# Side-chain changes in a minibinder designed against RsmD

Target, the 16S rRNA (guanine(966)-N(2))-methyltransferase RsmD from Alphaproteobacteria: MRVITGIAKGKKLISSKDNNIRPTSDKVKMGIFNVLSHGNVNFRFEDSAVLDLFSGSGALGIEALSRGANNCLFVDKSRESLSICEKNVISCNFSEKSSSKLFDLGSNRAFNYGSKFDLIFADPPYKNDFAPIIFNFLTNNQLFKKGSLIVIEESIDQKLTANKRFKQIANKVYGNTQVLFFEVI

Starting binder, 92 residues: SKLKKYKKFMKELQKFAVENVLELSEEEYNILSEAKQAVYKLYKEYKKNGGEDPKTKKYRKKEYKKYKKIYKKKKFSKKFRKFLKKYIKLLK

Backbone model:
């Protein structure tokens, strides 16, 4: 996996060897950022704050940083995943723009983060149906503002129920994976 | 200079986190992440202002009190307590 575009273009990223963690493919990553960068979405990365939920190796958040995002918070419940993510962040020279938080979105513990994000990635494990957990987590912790974008990677078999707050503005299908794009109203 | 101290400590903090991440508790890991953000903020404001203005000093003192309290009340591994003591000294 390599950084596709921007400041760190071509930098090779370390992948997790953990069988419970599936890295986003280069094709899916390219498709996500093509949607974000063009058409009706036309997201401006400069000065943006990015949240990478279920970050794994950090591939999505790092790509956003490479394209000009101001900062990224990487969140995962796996110490091993965040260790790999940190190595990739260092390799790309994004240490000063990056934070990490070891957190299980399924827990009842307080998240305690006082910032809002412009772009939010979520790539939950397919088996656990994290969609309701993701929307509740973001809402309960006030992690977005009007116009924030939420990008959820999910199994094609999984149906996501949006609410009035989150308008689906795009989707893409890549084999057995779908990527859903939401805008906060 | 204070700027040099912040920059050096950010490197030390990052090295400590990378080397110890699999052994840290969730609380210890998240305190390191918060400390990284705090030191980055102090560095950035110091660099921007060409020194420590009153607002930055107030922030630094608030962080000092916070982590001194955490150090006193919480049980941590020996390695983490040693690191946290260095961080508190930086904020003093």
């Amino acid at each position: 996996m390599r950084v596709i575009t921007g400041i760190a273009k071509g930098k090779k990223l370390i992948s997790s060897k953990d069988n419970n963690i599936r890295p986003t493919s280069d094709k899916v990553k390219m498709g996500i950022f093509n949607v974000l960068s063009h058409g009706n979405v036309n997201f401006r990365f400069e000065d943006s704050a990015v949240l990478d939920l279920f970050s794994g190796s950090g591939a999505l958040g790092i790509e956003a940083l490479s394209r000009g995002a101001n900062n990224c918070l990487f969140v995962d419940k796996s110490r091993e995943s965040l260790s790999i993510c940190e190595k990739n962040v260092i390799s790309c020279n994004f240490s000063e723009k990056s934070s990490s938080k070891l957190f299980d979105l399924g827990s009842n513990r307080a998240f305690n983060y006082g910032s809002k994000f412009d772009l939010i990635f979520a790539d939950p494990p397919y088996k656990n149906d994290f969609a309701p957990i993701i929307f509740n987590f973001l809402t309960n912790n006030q992690l977005f503002k009007k116009g924030s974008l939420i990008v959820i990677e999910e199994s094609i078999d999984q149906k996501l129920t949006a609410n009035k707050r989150f308008k689906q503005i795009a989707n893409k299908v890549y084999g057995n994976t779908q990527v859903l794009f939401f805008e906060v109203i | 200079s204070k700027l040099k101290k912040y920059k050096k400590f950010m490197k030390e903090l990052q090295k400590f986190a990378v080397e110890n991440v699999l052994e840290l508790s969730e609380e210890e890991y998240n305190i390191l992440s918060e400390a990284k953000q705090a030191v980055y903020k102090l560095y950035k404001e110091y660099k921007k202002n060409g020194g420590e203005d009153p607002k930055t000093k107030k922030y630094r003192k608030k962080e000092y009190k916070k982590y001194k309290k955490i150090y006193k009340k919480k049980k941590f591994s020996k390695k983490f307590r040693k690191f946290l003591k260095k961080y508190i000294k930086l904020l003093k």

The site comprises a helical region of the target from Arg79 to Glu96, a strand from Ser98 to Leu102, and nearby loops. The binder meets it with its first two helices and their connecting loop. All structures and binding effects described here are inferred by computation, not observed.

Each design derives from, and is compared with, the reference: the best design so far, initially the starting binder. Changes are always to binder residues.

## The first helix and connecting loop

The first design changes valine 18 to phenylalanine and leucine 22 to asparagine. Val18 grazes target Ile90, while Leu22 rests against target Arg79 and Glu80. The design scores about level with the reference, which is retained. Phe18 reaches target Ser83, Glu86 and Lys87, and binder Val21 gains contacts with Arg79, but Asn22 hardly meets the target. Gains and losses may cancel.

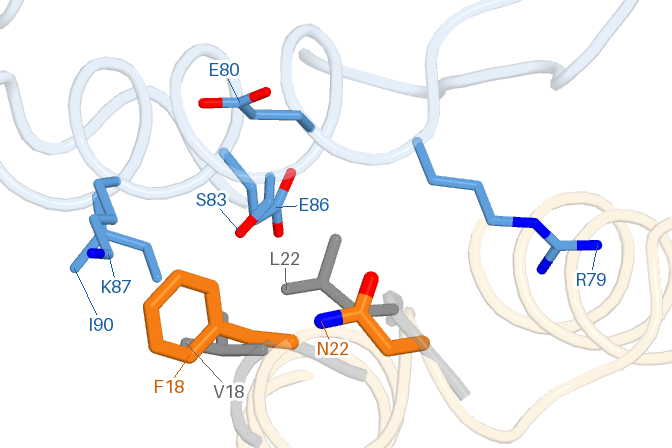
Valine 18 to phenylalanine and leucine 22 to asparagine, with old side chains gray, new ones orange, and target residues including Arg79, Glu86 and Ile90 blue. The close-ups each come from a single predicted structure, whose polar contacts are dashed; the description keeps to bonds found in a majority of the models.

The same residues, beside target Ile90, Arg79 and Glu80, are next changed differently: valine 18 to leucine and leucine 22 to glutamine. This pair scores above the reference and replaces it. Leu18 lies against target Glu86 and binder Val21 settles onto target Arg79, while Gln22 makes only glancing contact. Leucine's longer reach may help, although neither change is tested alone.

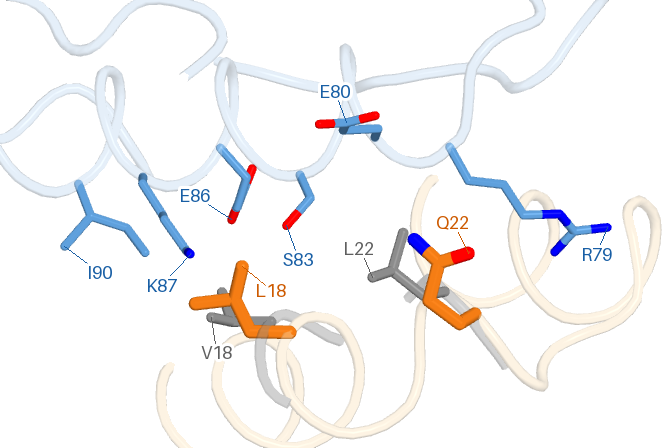
Valine 18 to leucine and leucine 22 to glutamine, with target Arg79, Glu80, Glu86 and Ile90.

In the loop, leucine 24 to glutamine alters a residue that hydrogen-bonds to target Arg79 through its backbone. The change is predicted to be tolerated, with no clear gain, and is not kept. Gln24 preserves the bond, as expected of a main-chain interaction. Binder Gln14 and Lys36 lose hydrogen bonds around target Ser95, perhaps offset by new packing there from binder Tyr40.

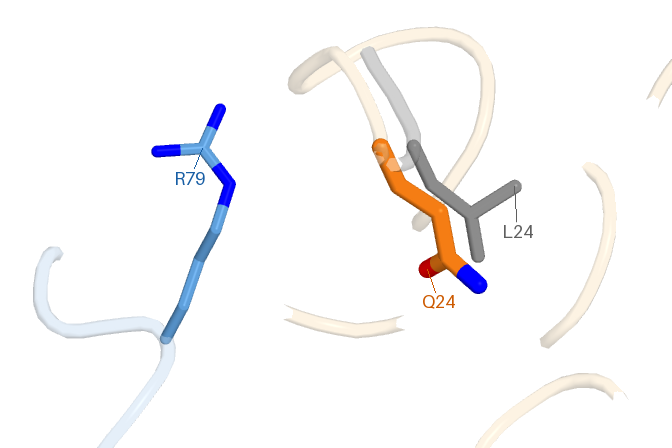
Leucine 24 to glutamine, beside target Arg79.

Another design combines leucine 18 to tyrosine with valine 21 to alanine. Leu18 contacts target Glu86, and Val21 covers target Arg79 and Ser83. It scores below the reference and is set aside. No reliable binding arrangement is modelled, so the cause is uncertain: alanine may cover too little surface, or tyrosine may fit poorly.

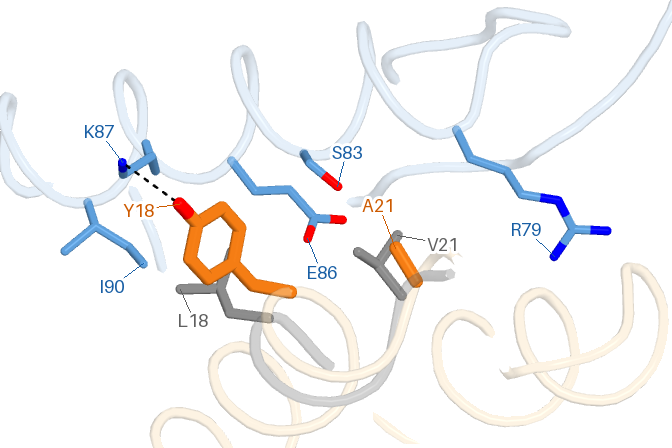
Leucine 18 to tyrosine and valine 21 to alanine, with target Arg79, Ser83 and Glu86.

Valine 21 to isoleucine adds one carbon to the side chain over target Arg79 and Ser83. It is predicted to be advantageous, and this design becomes the reference. Ile21 keeps both contacts, reaches target Leu82 and forms a backbone hydrogen bond to Arg79. Target Glu86 exchanges its contacts with binder Leu18 and Lys36 for a hydrogen bond with binder Tyr29. Fuller nonpolar packing against the target helix probably contributes to the gain.

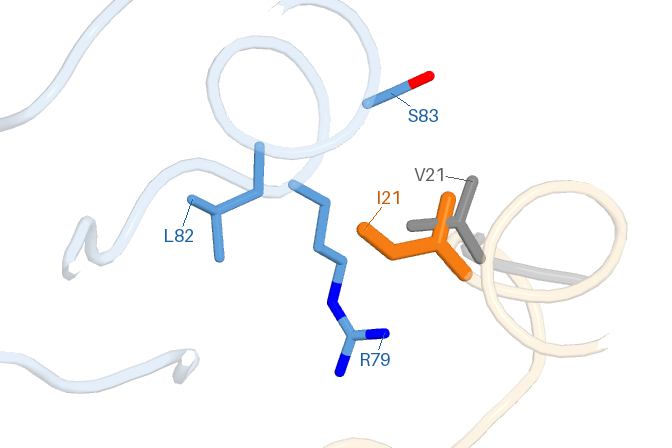
Valine 21 to isoleucine, with target Arg79, Leu82 and Ser83.

Leucine 18 to asparagine is then paired with tyrosine 40 to glutamine, in the second helix. Leu18 now sits against target Ser83 and Lys87, and Tyr40 against target Glu96. The design scores far below the reference. Asn18 has no stable partner, Gln40 bonds to the backbone of target Ser95, and binder Gln14 and Ile21 lose contacts. Smaller polar side chains plausibly give up useful packing, but their effects cannot be separated.

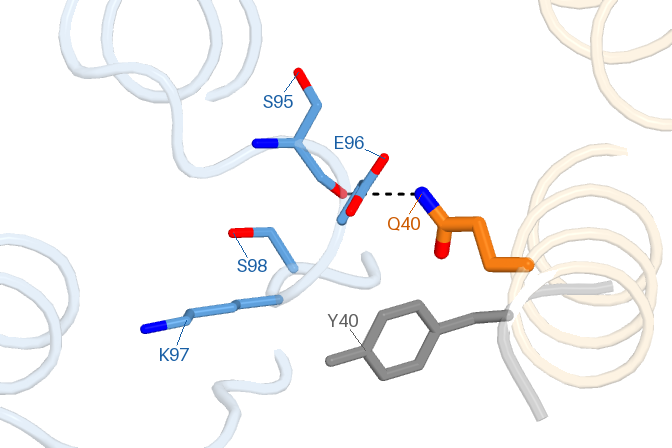
Tyrosine 40 to glutamine, with target Ser95, Glu96, Lys97 and Ser98.

Leucine 24 to tyrosine returns to the loop residue whose backbone bonds to target Arg79. The change is predicted to be strongly damaging. That bond survives, but binder Ile21 leaves target Leu82, and binder Gln14 loses a hydrogen bond to target Glu86. Since glutamine is tolerated here, the bulky ring may be shifting the neighbouring helix.

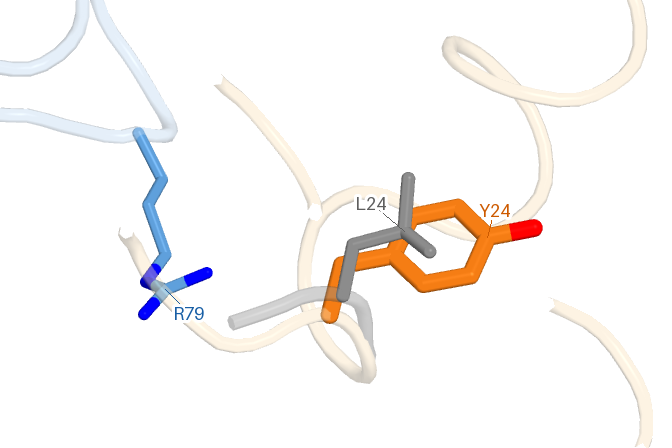
Leucine 24 to tyrosine, beside target Arg79.

## The second helix and the target strand

Asparagine 30 to lysine is made together with glutamine 37 to alanine. Asn30 lies against target Lys101 and Leu102 and bonds to the Leu102 backbone; Gln37 contacts target Ser99 and bonds to Tyr113. The pair scores far below the reference, and the binder cannot be placed with confidence. Both changes remove hydrogen-bonding amides, and either or both could be responsible.

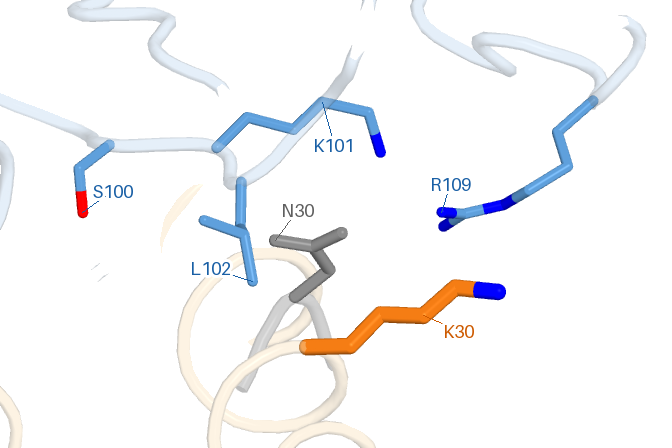
Asparagine 30 to lysine, with target Ser100, Lys101, Leu102 and Arg109.

Glutamate 26 to aspartate shortens a side chain that rests on target Leu102 and forms a salt bridge with target Arg109. Although the charge is conserved, the change is predicted to be highly damaging. No dependable model of the complex results. Glutamate's extra methylene may be needed to reach the arginine while covering the leucine.

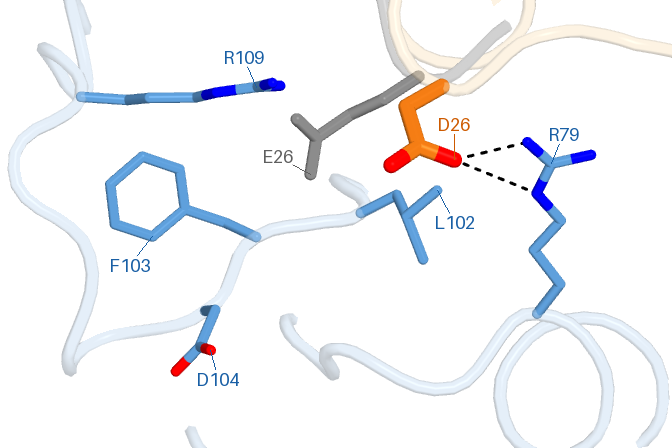
Glutamate 26 to aspartate, with target Leu102, Phe103, Asp104 and Arg109.

Serine 33 to leucine replaces a residue hydrogen-bonded to the backbone of target Ser100. This design scores far below the reference, and its position on the target is uncertain. Leucine has no hydroxyl to make that bond and may be too large for the gap between helix and strand.

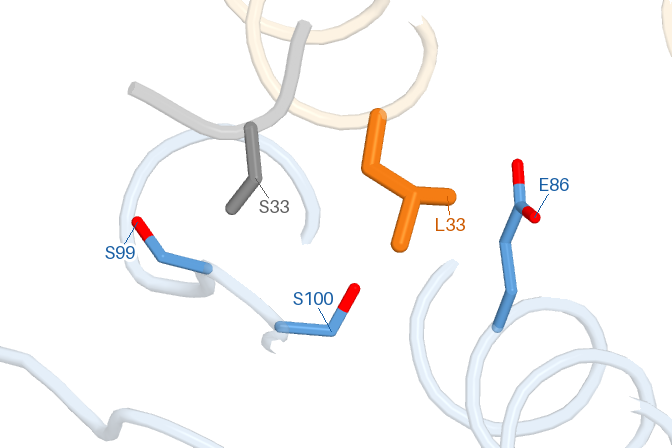
Serine 33 to leucine, with target Glu86, Ser99 and Ser100.

The next design changes asparagine 30 to glutamine and tyrosine 40 to leucine. Asn30 engages target Lys101 and Leu102, and Tyr40 covers target Glu96. Together the changes are predicted to be severely damaging, leaving no trustworthy contacts to inspect. A longer amide may miss the Leu102 backbone, or leucine may substitute poorly for a flat ring.

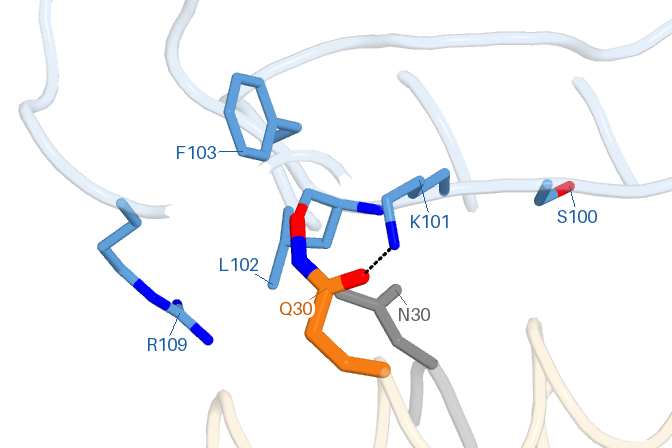
Asparagine 30 to glutamine, with target Lys101, Leu102 and Phe103.

## Contacts around target Arg79, Ser95 and Ser100

Leucine 24 to threonine and serine 25 to threonine both lie beside target Arg79, which bonds to the Leu24 backbone and only brushes Ser25. The design scores far below the reference. Thr24 keeps its bond, but binder Ile21 loses both its own bond to Arg79 and its contact with target Leu82. Adjacent beta-branched residues may constrain the loop and displace the end of the first helix.

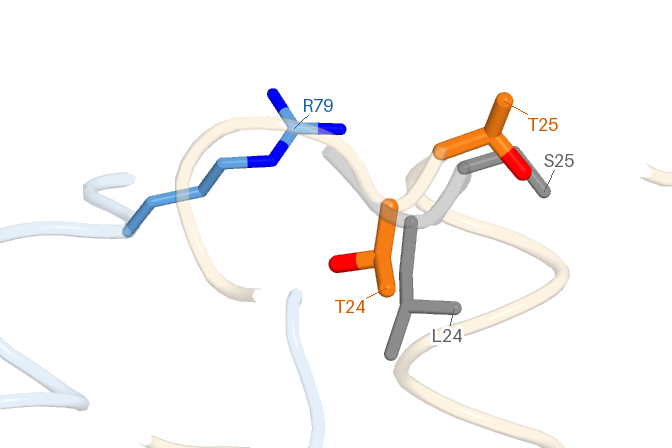
Leucine 24 to threonine and serine 25 to threonine, beside target Arg79.

Glutamine 14 to asparagine shortens a first-helix residue that lies on target Ile90 and hydrogen-bonds to Glu86 and Ser95. It is predicted to be strongly damaging. Asn14 still meets Ile90 and Ser95 but lacks the Glu86 bond, and binder Asn30 and Gln37 lose some packing along the target strand. The shorter side chain may hold its contacts only by shifting the binder.

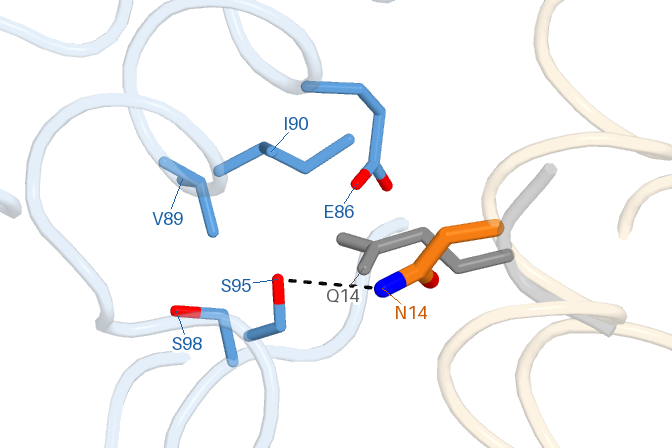
Glutamine 14 to asparagine, with target Glu86, Ile90 and Ser95.

One helical turn away, methionine 10 to phenylalanine alters a residue in marginal contact with target Glu96. The design scores far above the reference and takes its place. Phe10 packs against target Ser95 and Glu96, while binder Tyr29 loses its bond to target Glu86. The rigid ring probably covers this edge of the site more fully than flexible methionine does.

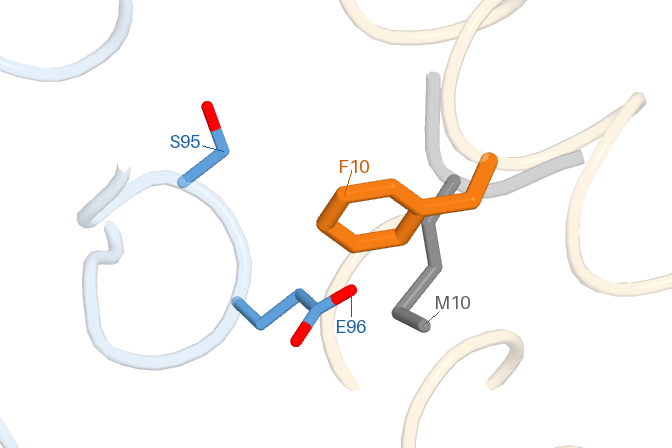
Methionine 10 to phenylalanine, with target Ser95 and Glu96.

Serine 33 to phenylalanine places the same ring where serine bonds to the backbone of target Ser100. The result scores far below the reference. Phe33 contacts target Glu86 and Ser100, but the hydrogen bond is gone and binder Ile21 disengages from target Arg79. As with leucine, added nonpolar bulk seems a poor exchange for a small hydroxyl-bearing side chain.

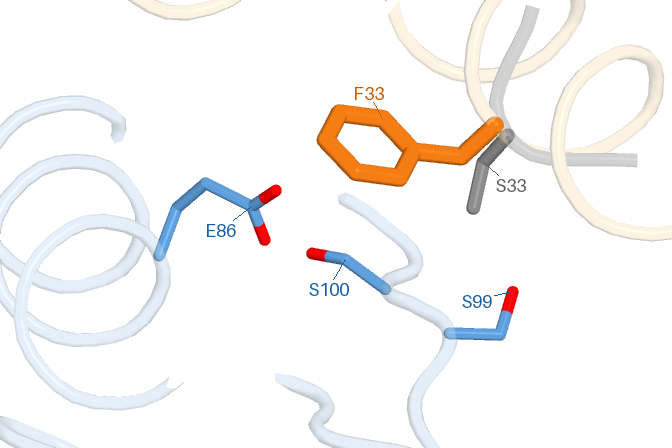
Serine 33 to phenylalanine, with target Glu86, Ser99 and Ser100.

## The interface as a whole

The best design carries methionine 10 to phenylalanine, valine 18 to leucine, valine 21 to isoleucine and leucine 22 to glutamine. It scores far above the starting binder, and its interface is predicted with confidence.

Its sequence is: SKLKKYKKFFKELQKFALENIQELSEEEYNILSEAKQAVYKLYKEYKKNGGEDPKTKKYRKKEYKKYKKIYKKKKFSKKFRKFLKKYIKLLK

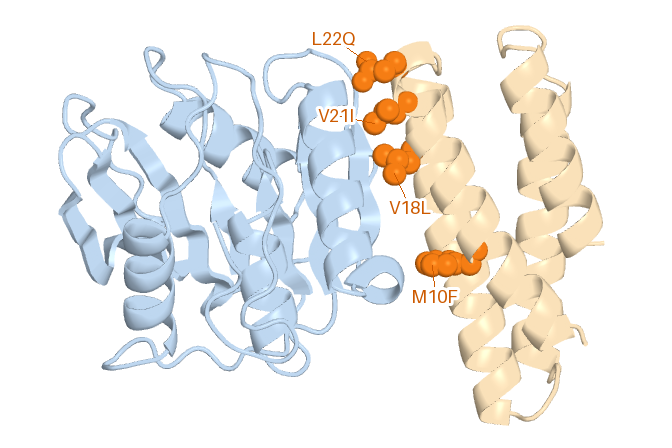
The final complex, with the target pale blue, the binder pale orange and side chains that differ from the start as orange spheres.

Against the target's helical region, the predictions favor substantial nonpolar side chains on the binder: Phe10 over Ser95 and Glu96, and Ile21 over Arg79, Leu82 and Ser83. Binder Leu18 appears to suit target Ser83, Glu86 and Lys87, although its benefit is not separated from that of Gln22. Position 14 favors glutamine over the shorter asparagine. The loop holds target Arg79 through its backbone and accepts leucine or glutamine at 24, but disfavors tyrosine there or paired threonines at 24 and 25.

Along the target strand, the predictions favor the original polar side chains: binder Glu26 reaching target Arg109, and the small Ser33 bonding to the target backbone. Binder Asn30, Gln37 and Tyr40 also appear worth keeping, on the evidence of paired changes only, while Tyr29 and Lys36 supply hydrogen bonds but are untested. The clearest changes to avoid on this face are shortening the acid at 26 and placing a bulky hydrophobic residue at 33.